# Designing a minibinder against a CheW-like protein

The starting design was a 67-residue minibinder with two helices joined by a loop. It had no reliably predicted position on its target, a CheW-like domain-containing protein from unclassified Elusimicrobiota. All structures and outcomes here were computed, and none was tested experimentally.

Target: MTEKVSDAGILKKRAETMAAAAEERPAAGKKEEFLEFRLAGESYAVELALVREVCSGREITRIPGAPRFMAGVANIRGQILPVADLGLFFGIGAEPAGPREIVILRARAPEGTGTAGEIRELCVLADAVCGVRRVSAAEIQPPPPGFSGIHAKYLGGLTRQGLIIFLADRFLEADHAAAAELNGRDQ

Starting binder: MDEEIIRRFKERLRRQTRAFKHFLSIFKEFGGDEDEYDIEEVKKFFKKMLKEFEKEQKKLEKEIRKR

The two are predicted to dock like this:
């Protein structure tokens, strides 16, 4: 495990801080918590701060006329939320072996978008939810060359363990990006 | 207290409407002129769902006002 020891001064700082202070895990590397989930045999991760909850065993009602990546809507304790099938969205749609889980994503719209402060919620399907992992930005490598096209902007890269980072905040802001890209008419 | 419940239902309706609009924008991003997609049918379904929720909210408001 590569804890970056930038110099010998770190050890001296610990001595000066004394054992009296609670030993907080150092924020060196700025590790954040991610929810690990499976899509078609691959491990994905999303920032835990963007996860409202995980649900199992919910019925999804299909939306007539919708593409397959729009799995439908689900009733989450009286709230009707749309559900996206991320495997189909990314084009990796292998058949899952068991019951799928619903990950409810939630984010506040950033300032400067004209809808600042707006809460956006959307559900995504995962083949399984595996738990929480700690990941730092230093562990995330750029996406490999095979990650191209419109969907690449929703993927933040890959860790050495093979964890694919899903940029859920960008996914929750897609109407802004789509509007900008489709602003011109095709004629 | 009852006013707070109504306010929270209205806030939830607004959030559901935004979620549906956002979901539609993802659909448009994938090229909404694909022959196998019918965005107007999807919009009709979302409008129907939102109307059902509004109907339930109005029933709740009437129930509270009777008390």

## Round 1

Three binder residues changed together: glutamine 16 to arginine, aspartate 38 to asparagine and phenylalanine 45 to leucine. None had dependable contacts. The variant scored below the start, which remained the running best. Its placement was still uncertain, so contacts offered no explanation.

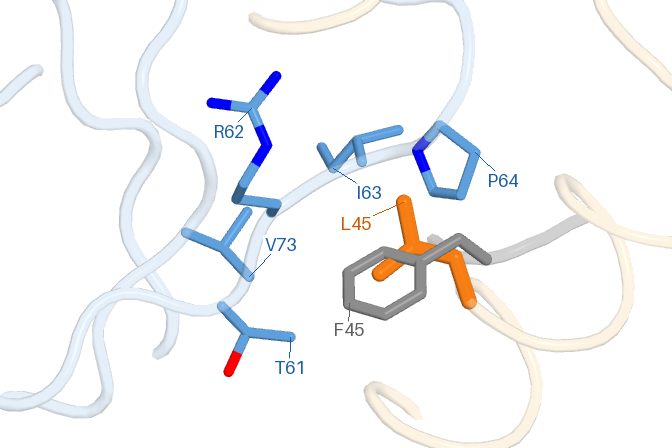
Phenylalanine 45 to leucine near target Ile63, Pro64 and Val73, with the old side chain gray, the new one orange and target residues blue. The close-ups each come from a single predicted structure, whose polar contacts are dashed; the text counts only contacts that most of the models share.

## Round 2

Histidine 22, in the first helix and without known partners, was changed to leucine. This scored above the start and became the running best. The binder now had a defined position, with Leu22 against target Leu122, Leu172 and Ala174. A nonpolar side chain probably anchored in this greasy patch more readily than polar histidine.

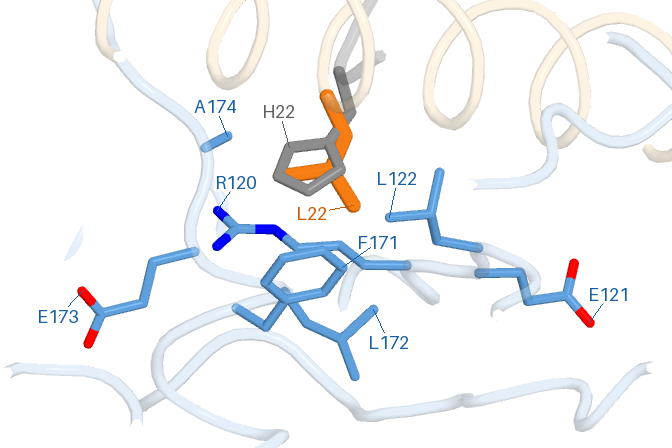
Histidine 22 to leucine, with target Leu122, Leu172 and Ala174.

## Round 3

In the second helix, valine 42, resting on target Ile63 and Ala66, became threonine. It scored level with the running best and was not kept. Threonine retained Ile63 and hydrogen-bonded to the target backbone at Pro64 and Ala66, perhaps just repaying the cost of burying a hydroxyl.

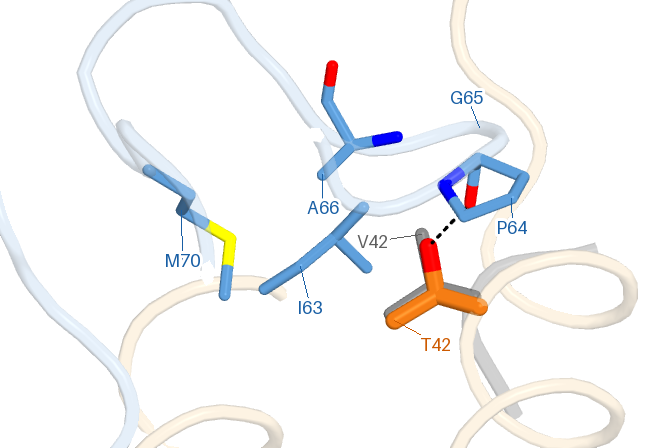
Valine 42 to threonine, with target Ile63, Pro64 and Ala66.

## Round 4

The substitution was phenylalanine 27 to leucine, where the first helix met target Pro67 and Met70. The result scored above the running best and replaced it. Leucine kept both partners, while binder Arg12 reached target Gln79 and binder Asp35 reached target Arg68. The smaller side chain may have let the binder settle more closely.

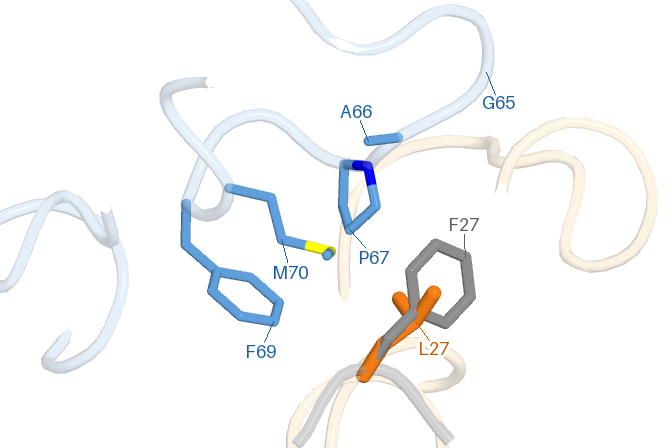
Phenylalanine 27 to leucine, with target Pro67 and Met70.

## Round 5

This round combined arginine 18 to valine, phenylalanine 20 to tyrosine and glutamate 34 to aspartate. Arg18 had formed a salt bridge with target Glu118, Phe20 had touched target Val73 and Pro82, and Glu34, in the loop, had lacked a consistent partner.

Together they scored above the running best and were carried forward. Val18 lay against target Glu118 and Arg120. Tyr20 met target Ile80 and Pro82 and hydrogen-bonded to the Ile80 backbone, while Asp34 touched target Pro67 and bonded to the Arg68 backbone. These bonds may have outweighed the lost salt bridge, though no substitution was tested alone.

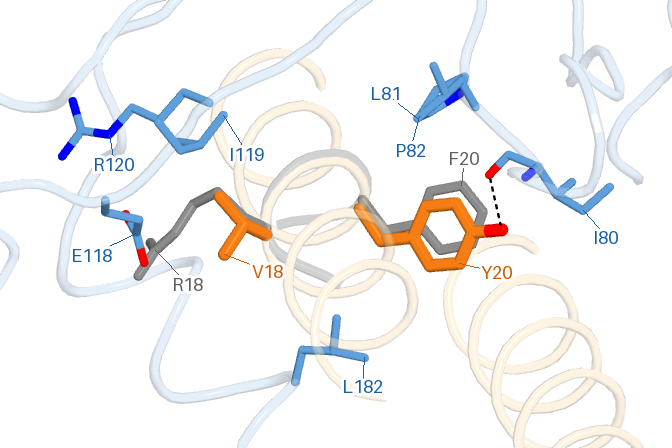
Phenylalanine 20 to tyrosine and arginine 18 to valine, with target Ile80, Pro82, Glu118 and Arg120.

## Round 6

Phenylalanine 23, nestled among target Met70, Pro82, Val83, Ala84 and Leu122, was changed to methionine. Scoring above the running best, this design took its place. Methionine kept only Met70, Pro82 and Leu122, and binder Glu29 gained target Ile150. A flexible chain may have fitted this hydrophobic site better than a rigid ring.

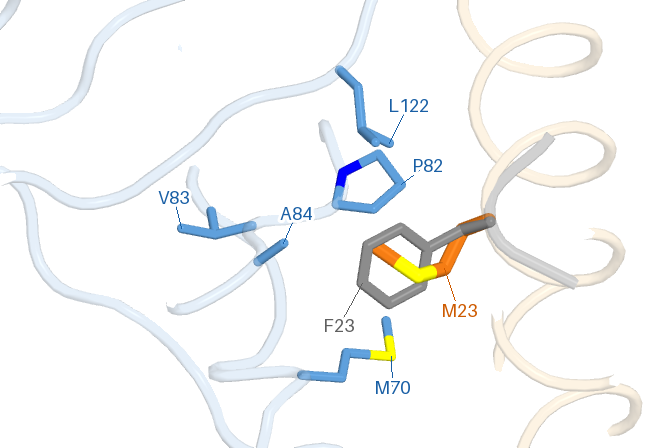
Phenylalanine 23 to methionine, with target Met70, Pro82 and Leu122.

## Round 7

Leucine 24, which touched target Leu182, became isoleucine. The variant scored about even with the running best and was set aside. Isoleucine only grazed target Ala178, Glu181 and Leu182, suggesting that close contact there mattered little.

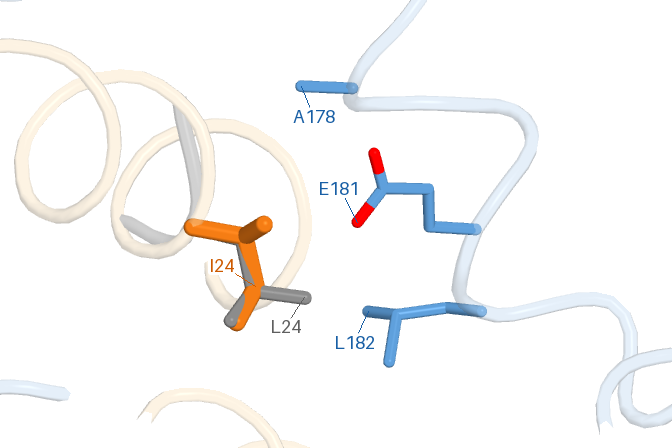
Leucine 24 to isoleucine, with target Ala178, Glu181 and Leu182.

## Round 8

Next came lysine 21 to histidine, beside target Ala179 and Leu182. It scored on a par with the running best, which stayed. Histidine kept both partners, so lysine's charge seemed dispensable.

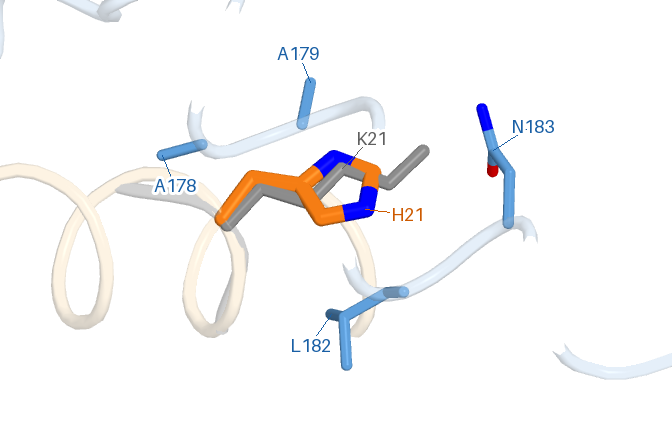
Lysine 21 to histidine, with target Ala179 and Leu182.

## Round 9

Leucine 24, still against target Leu182, was changed to asparagine. This scored far below the running best and was dropped. The binder could no longer be placed reliably, which one lost contact hardly explained. Since isoleucine was tolerated, the position probably needed a hydrophobic, helix-compatible residue, perhaps to support the binder's own fold.

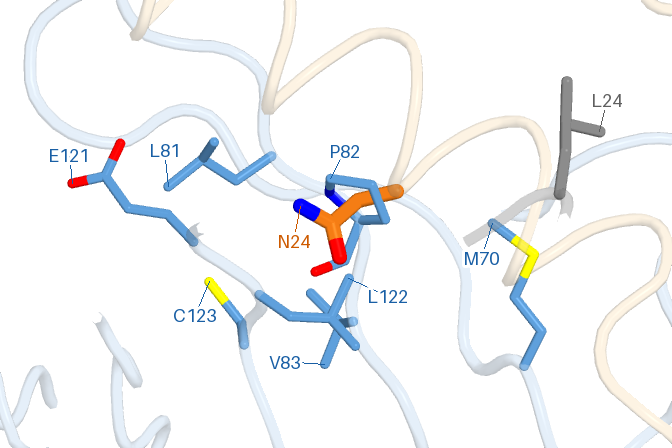
Leucine 24 to asparagine, overlaid on the earlier pose, with target Met70, Pro82 and Leu122.

## Round 10

In the second helix, phenylalanine 45, lying on target Ile63 and Val73, became serine. The design scored below the running best and was not kept. Serine hydrogen-bonded to the backbone of target Pro64, but binder Tyr20 lost its bond to target Ile80 and its contact with Pro82. Removing the ring probably left a hydrophobic gap and shifted the binder.

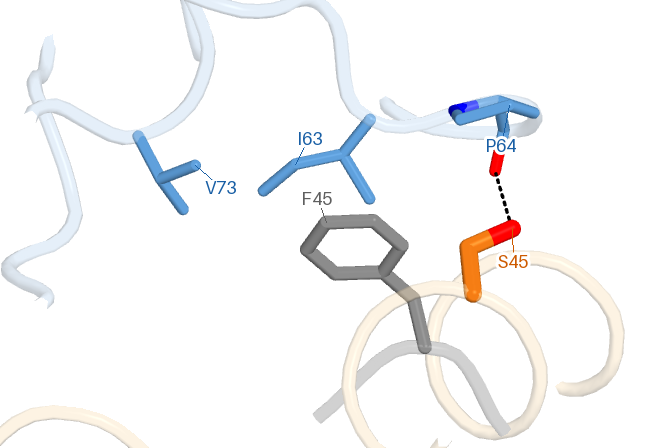
Phenylalanine 45 to serine, with target Ile63, Pro64 and Val73.

## Round 11

The substitutions were isoleucine 26 to valine, leucine 27 to tyrosine and aspartate 38 to glutamine. Ile26 had touched target Phe69 and Phe171, and Leu27 target Pro67, Phe69 and Met70. Asp38 had shared a backbone hydrogen bond with target Gly65.

The combination scored below the running best and was discarded. Val26 and Tyr27 kept those partners, but Gln38 lost the bond, and binder Phe30 left target His151 and Tyr154. A ring at 27 may have been too bulky, as round 4 suggested, but the effects could not be separated.

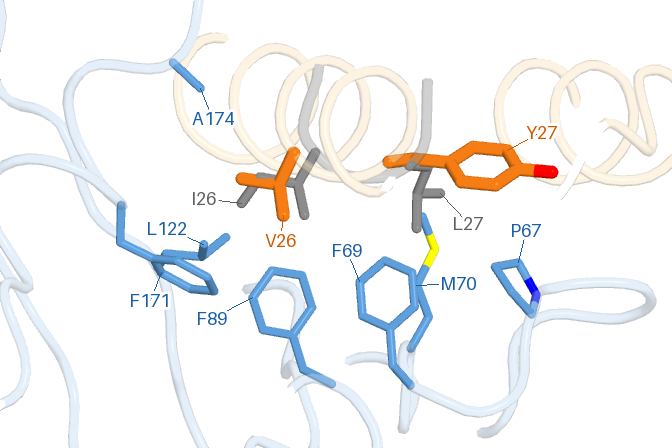
Isoleucine 26 to valine and leucine 27 to tyrosine, with target Pro67, Phe69, Met70 and Phe171.

## Round 12

Alanine 19 to arginine was combined with lysine 21 to glutamine and glutamate 41 to phenylalanine. Ala19 had sat on target Pro82, Lys21 had met target Ala179 and Leu182, and Glu41 had brushed target Pro64 and Gly65.

This variant scored far below the running best and went no further. Arg19 formed a salt bridge with target Glu121 but approached the positive target Arg52. Gln21 kept its partners, and Phe41 met target Ile63 and Pro64. Crowding and repulsion at 19 were plausible causes, though not isolated.

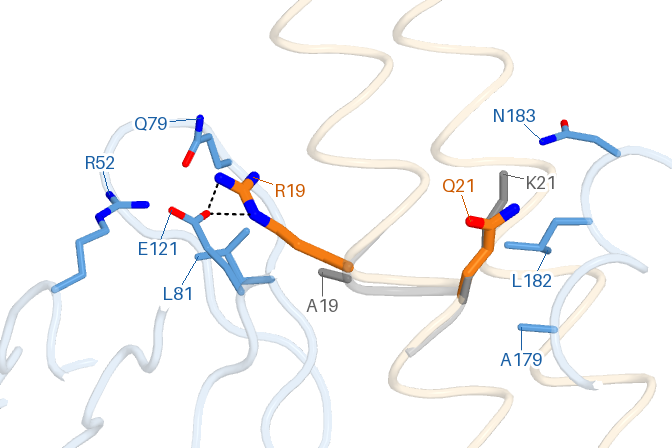
Alanine 19 to arginine and lysine 21 to glutamine, with target Arg52, Glu121, Ala179 and Leu182.

## Round 13

This round made arginine 12 to lysine, serine 25 to arginine and methionine 49 to leucine. Arg12 and Ser25 had hydrogen-bonded to the target backbone at Gly78 and Asp175, respectively, while Met49 had no regular partner.

The trio scored above the running best and was adopted. Lys12 touched target Gln79, Leu49 skimmed target Ile80, and binder Phe53 also reached Ile80. Arg25 formed a salt bridge with target Glu173, despite the like charge of target Arg120 nearby. That bridge may have helped, but the gain belonged to the set.

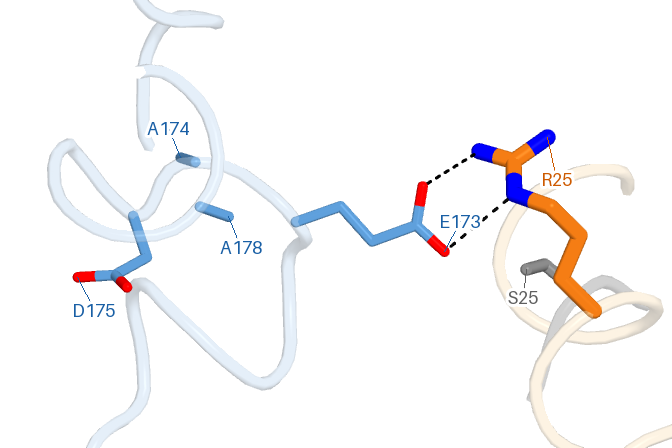
Serine 25 to arginine, with target Glu173, Ala174 and Asp175.

## Round 14

Tyrosine 20, which bonded to the backbone of target Ile80 and rested on Pro82, became asparagine. The result scored far below the running best, which stood. No dependable placement remained. Asparagine was probably too short and polar to fill the space that phenylalanine and tyrosine had occupied.

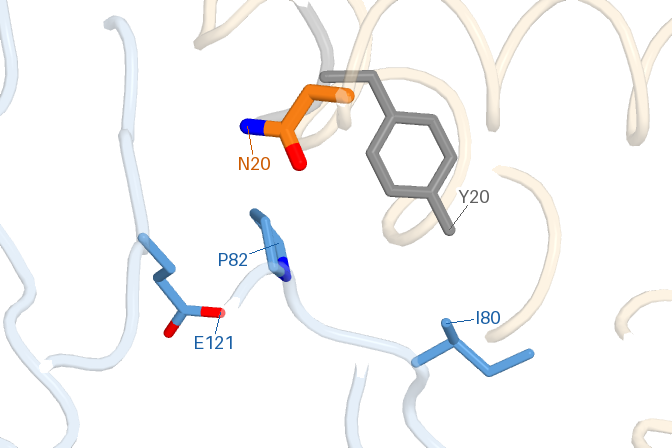
Tyrosine 20 to asparagine, with target Ile80 and Pro82.

## Round 15

Tyrosine 20 to asparagine was joined by arginine 14 to lysine and phenylalanine 45 to tryptophan. Tyr20 had held target Ile80 and Pro82, Phe45 had covered target Ile63 and Val73, and Arg14 had no lasting contact. The variant scored far below the running best and was dropped. Its position was again unresolved. Asn20 alone had done that, so little could be learned about the other two substitutions.

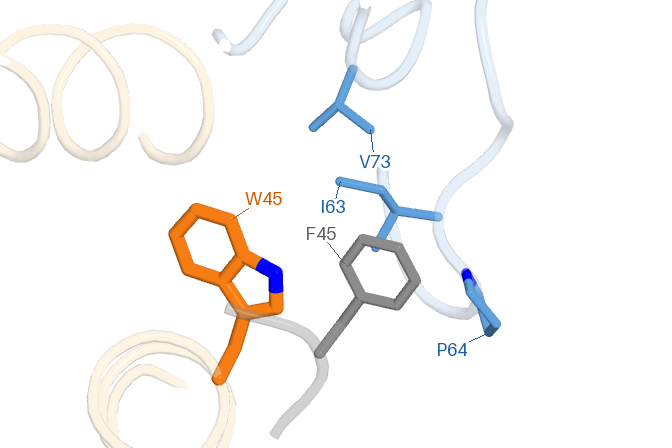
Phenylalanine 45 to tryptophan, overlaid on the earlier pose, with target Ile63, Pro64 and Val73.

## Round 16

Phenylalanine 30, in contact with target Phe69, Phe89, Ile150, His151 and Tyr154, was changed to serine. It scored about the same as the running best and was not adopted. Serine kept only Phe89, and binder Arg25 lost its salt bridge. Small gains at binder Lys21, Leu22 and Met23 may have compensated, but the contacts did not clearly explain this tolerance.

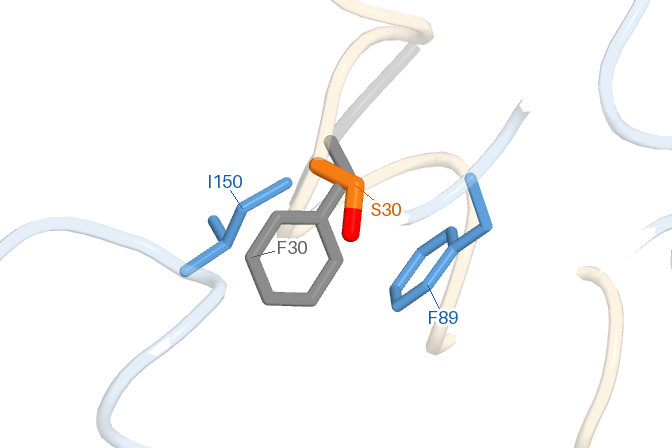
Phenylalanine 30 to serine, with the old binder overlaid on the new pose, beside target Phe89 and Ile150.

## Round 17

Glutamate 41, by now touching target Pro64 and bonding to the Gly65 backbone, became arginine. The variant scored level with the running best and was left out. Arginine touched both residues without the hydrogen bond, suggesting that charge mattered little beside this uncharged stretch of loop.

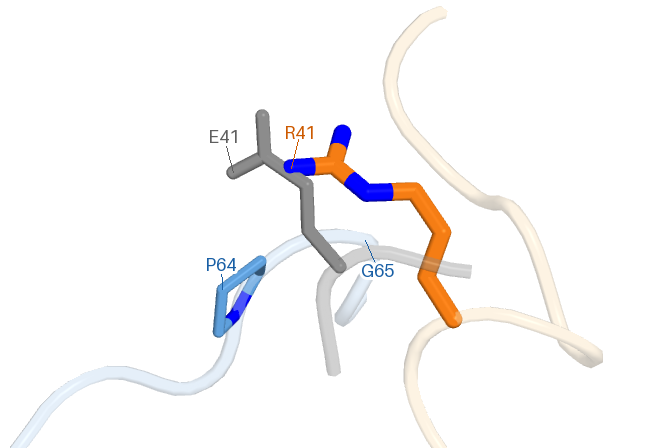
Glutamate 41 to arginine, with target Pro64 and Gly65.

## What the target wants

The best design overall came from round 13. It scored far above the start and had a confidently predicted interface.

Final binder: MDEEIIRRFKEKLRRQTVAYKLMLRILKEFGGDDDEYDIEEVKKFFKKLLKEFEKEQKKLEKEIRKR

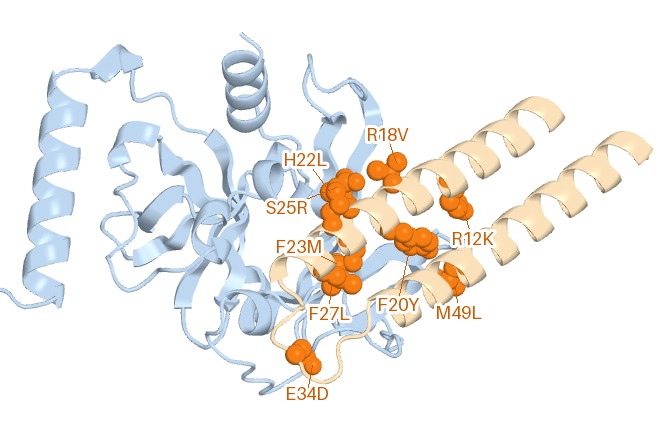
The final complex, with the target pale blue, the binder pale orange and side chains that differ from the start as orange spheres.

The predictions favored a hydrophobic face on the binder's first helix. Leu22 against target Leu122 and Leu172, Met23 against target Met70 and Pro82, and Leu27 against target Pro67 and Met70 each improved the design alone, and each replaced a ring with a flexible nonpolar chain. Aromatic residues were favored at binder position 20, beside target Ile80 and Pro82, and at 45, over target Ile63 and Val73. Position 24 suited leucine or isoleucine.

Around this core, binder Tyr20, Asp34 and Asp38 hydrogen-bonded to the target backbone, and binder Arg15, Arg25 and Glu29 paired with target Glu121, Glu173 and Lys153, respectively. Their individual worth was not established. Binder positions 21, 30, 41 and 42 tolerated the single substitutions tried.

The predictions argued against small polar residues at binder positions 20, 24 and 45 and, less certainly, against rings at 27 or arginine at 19. Fit seemed to matter more than the number of neighbors a side chain touched.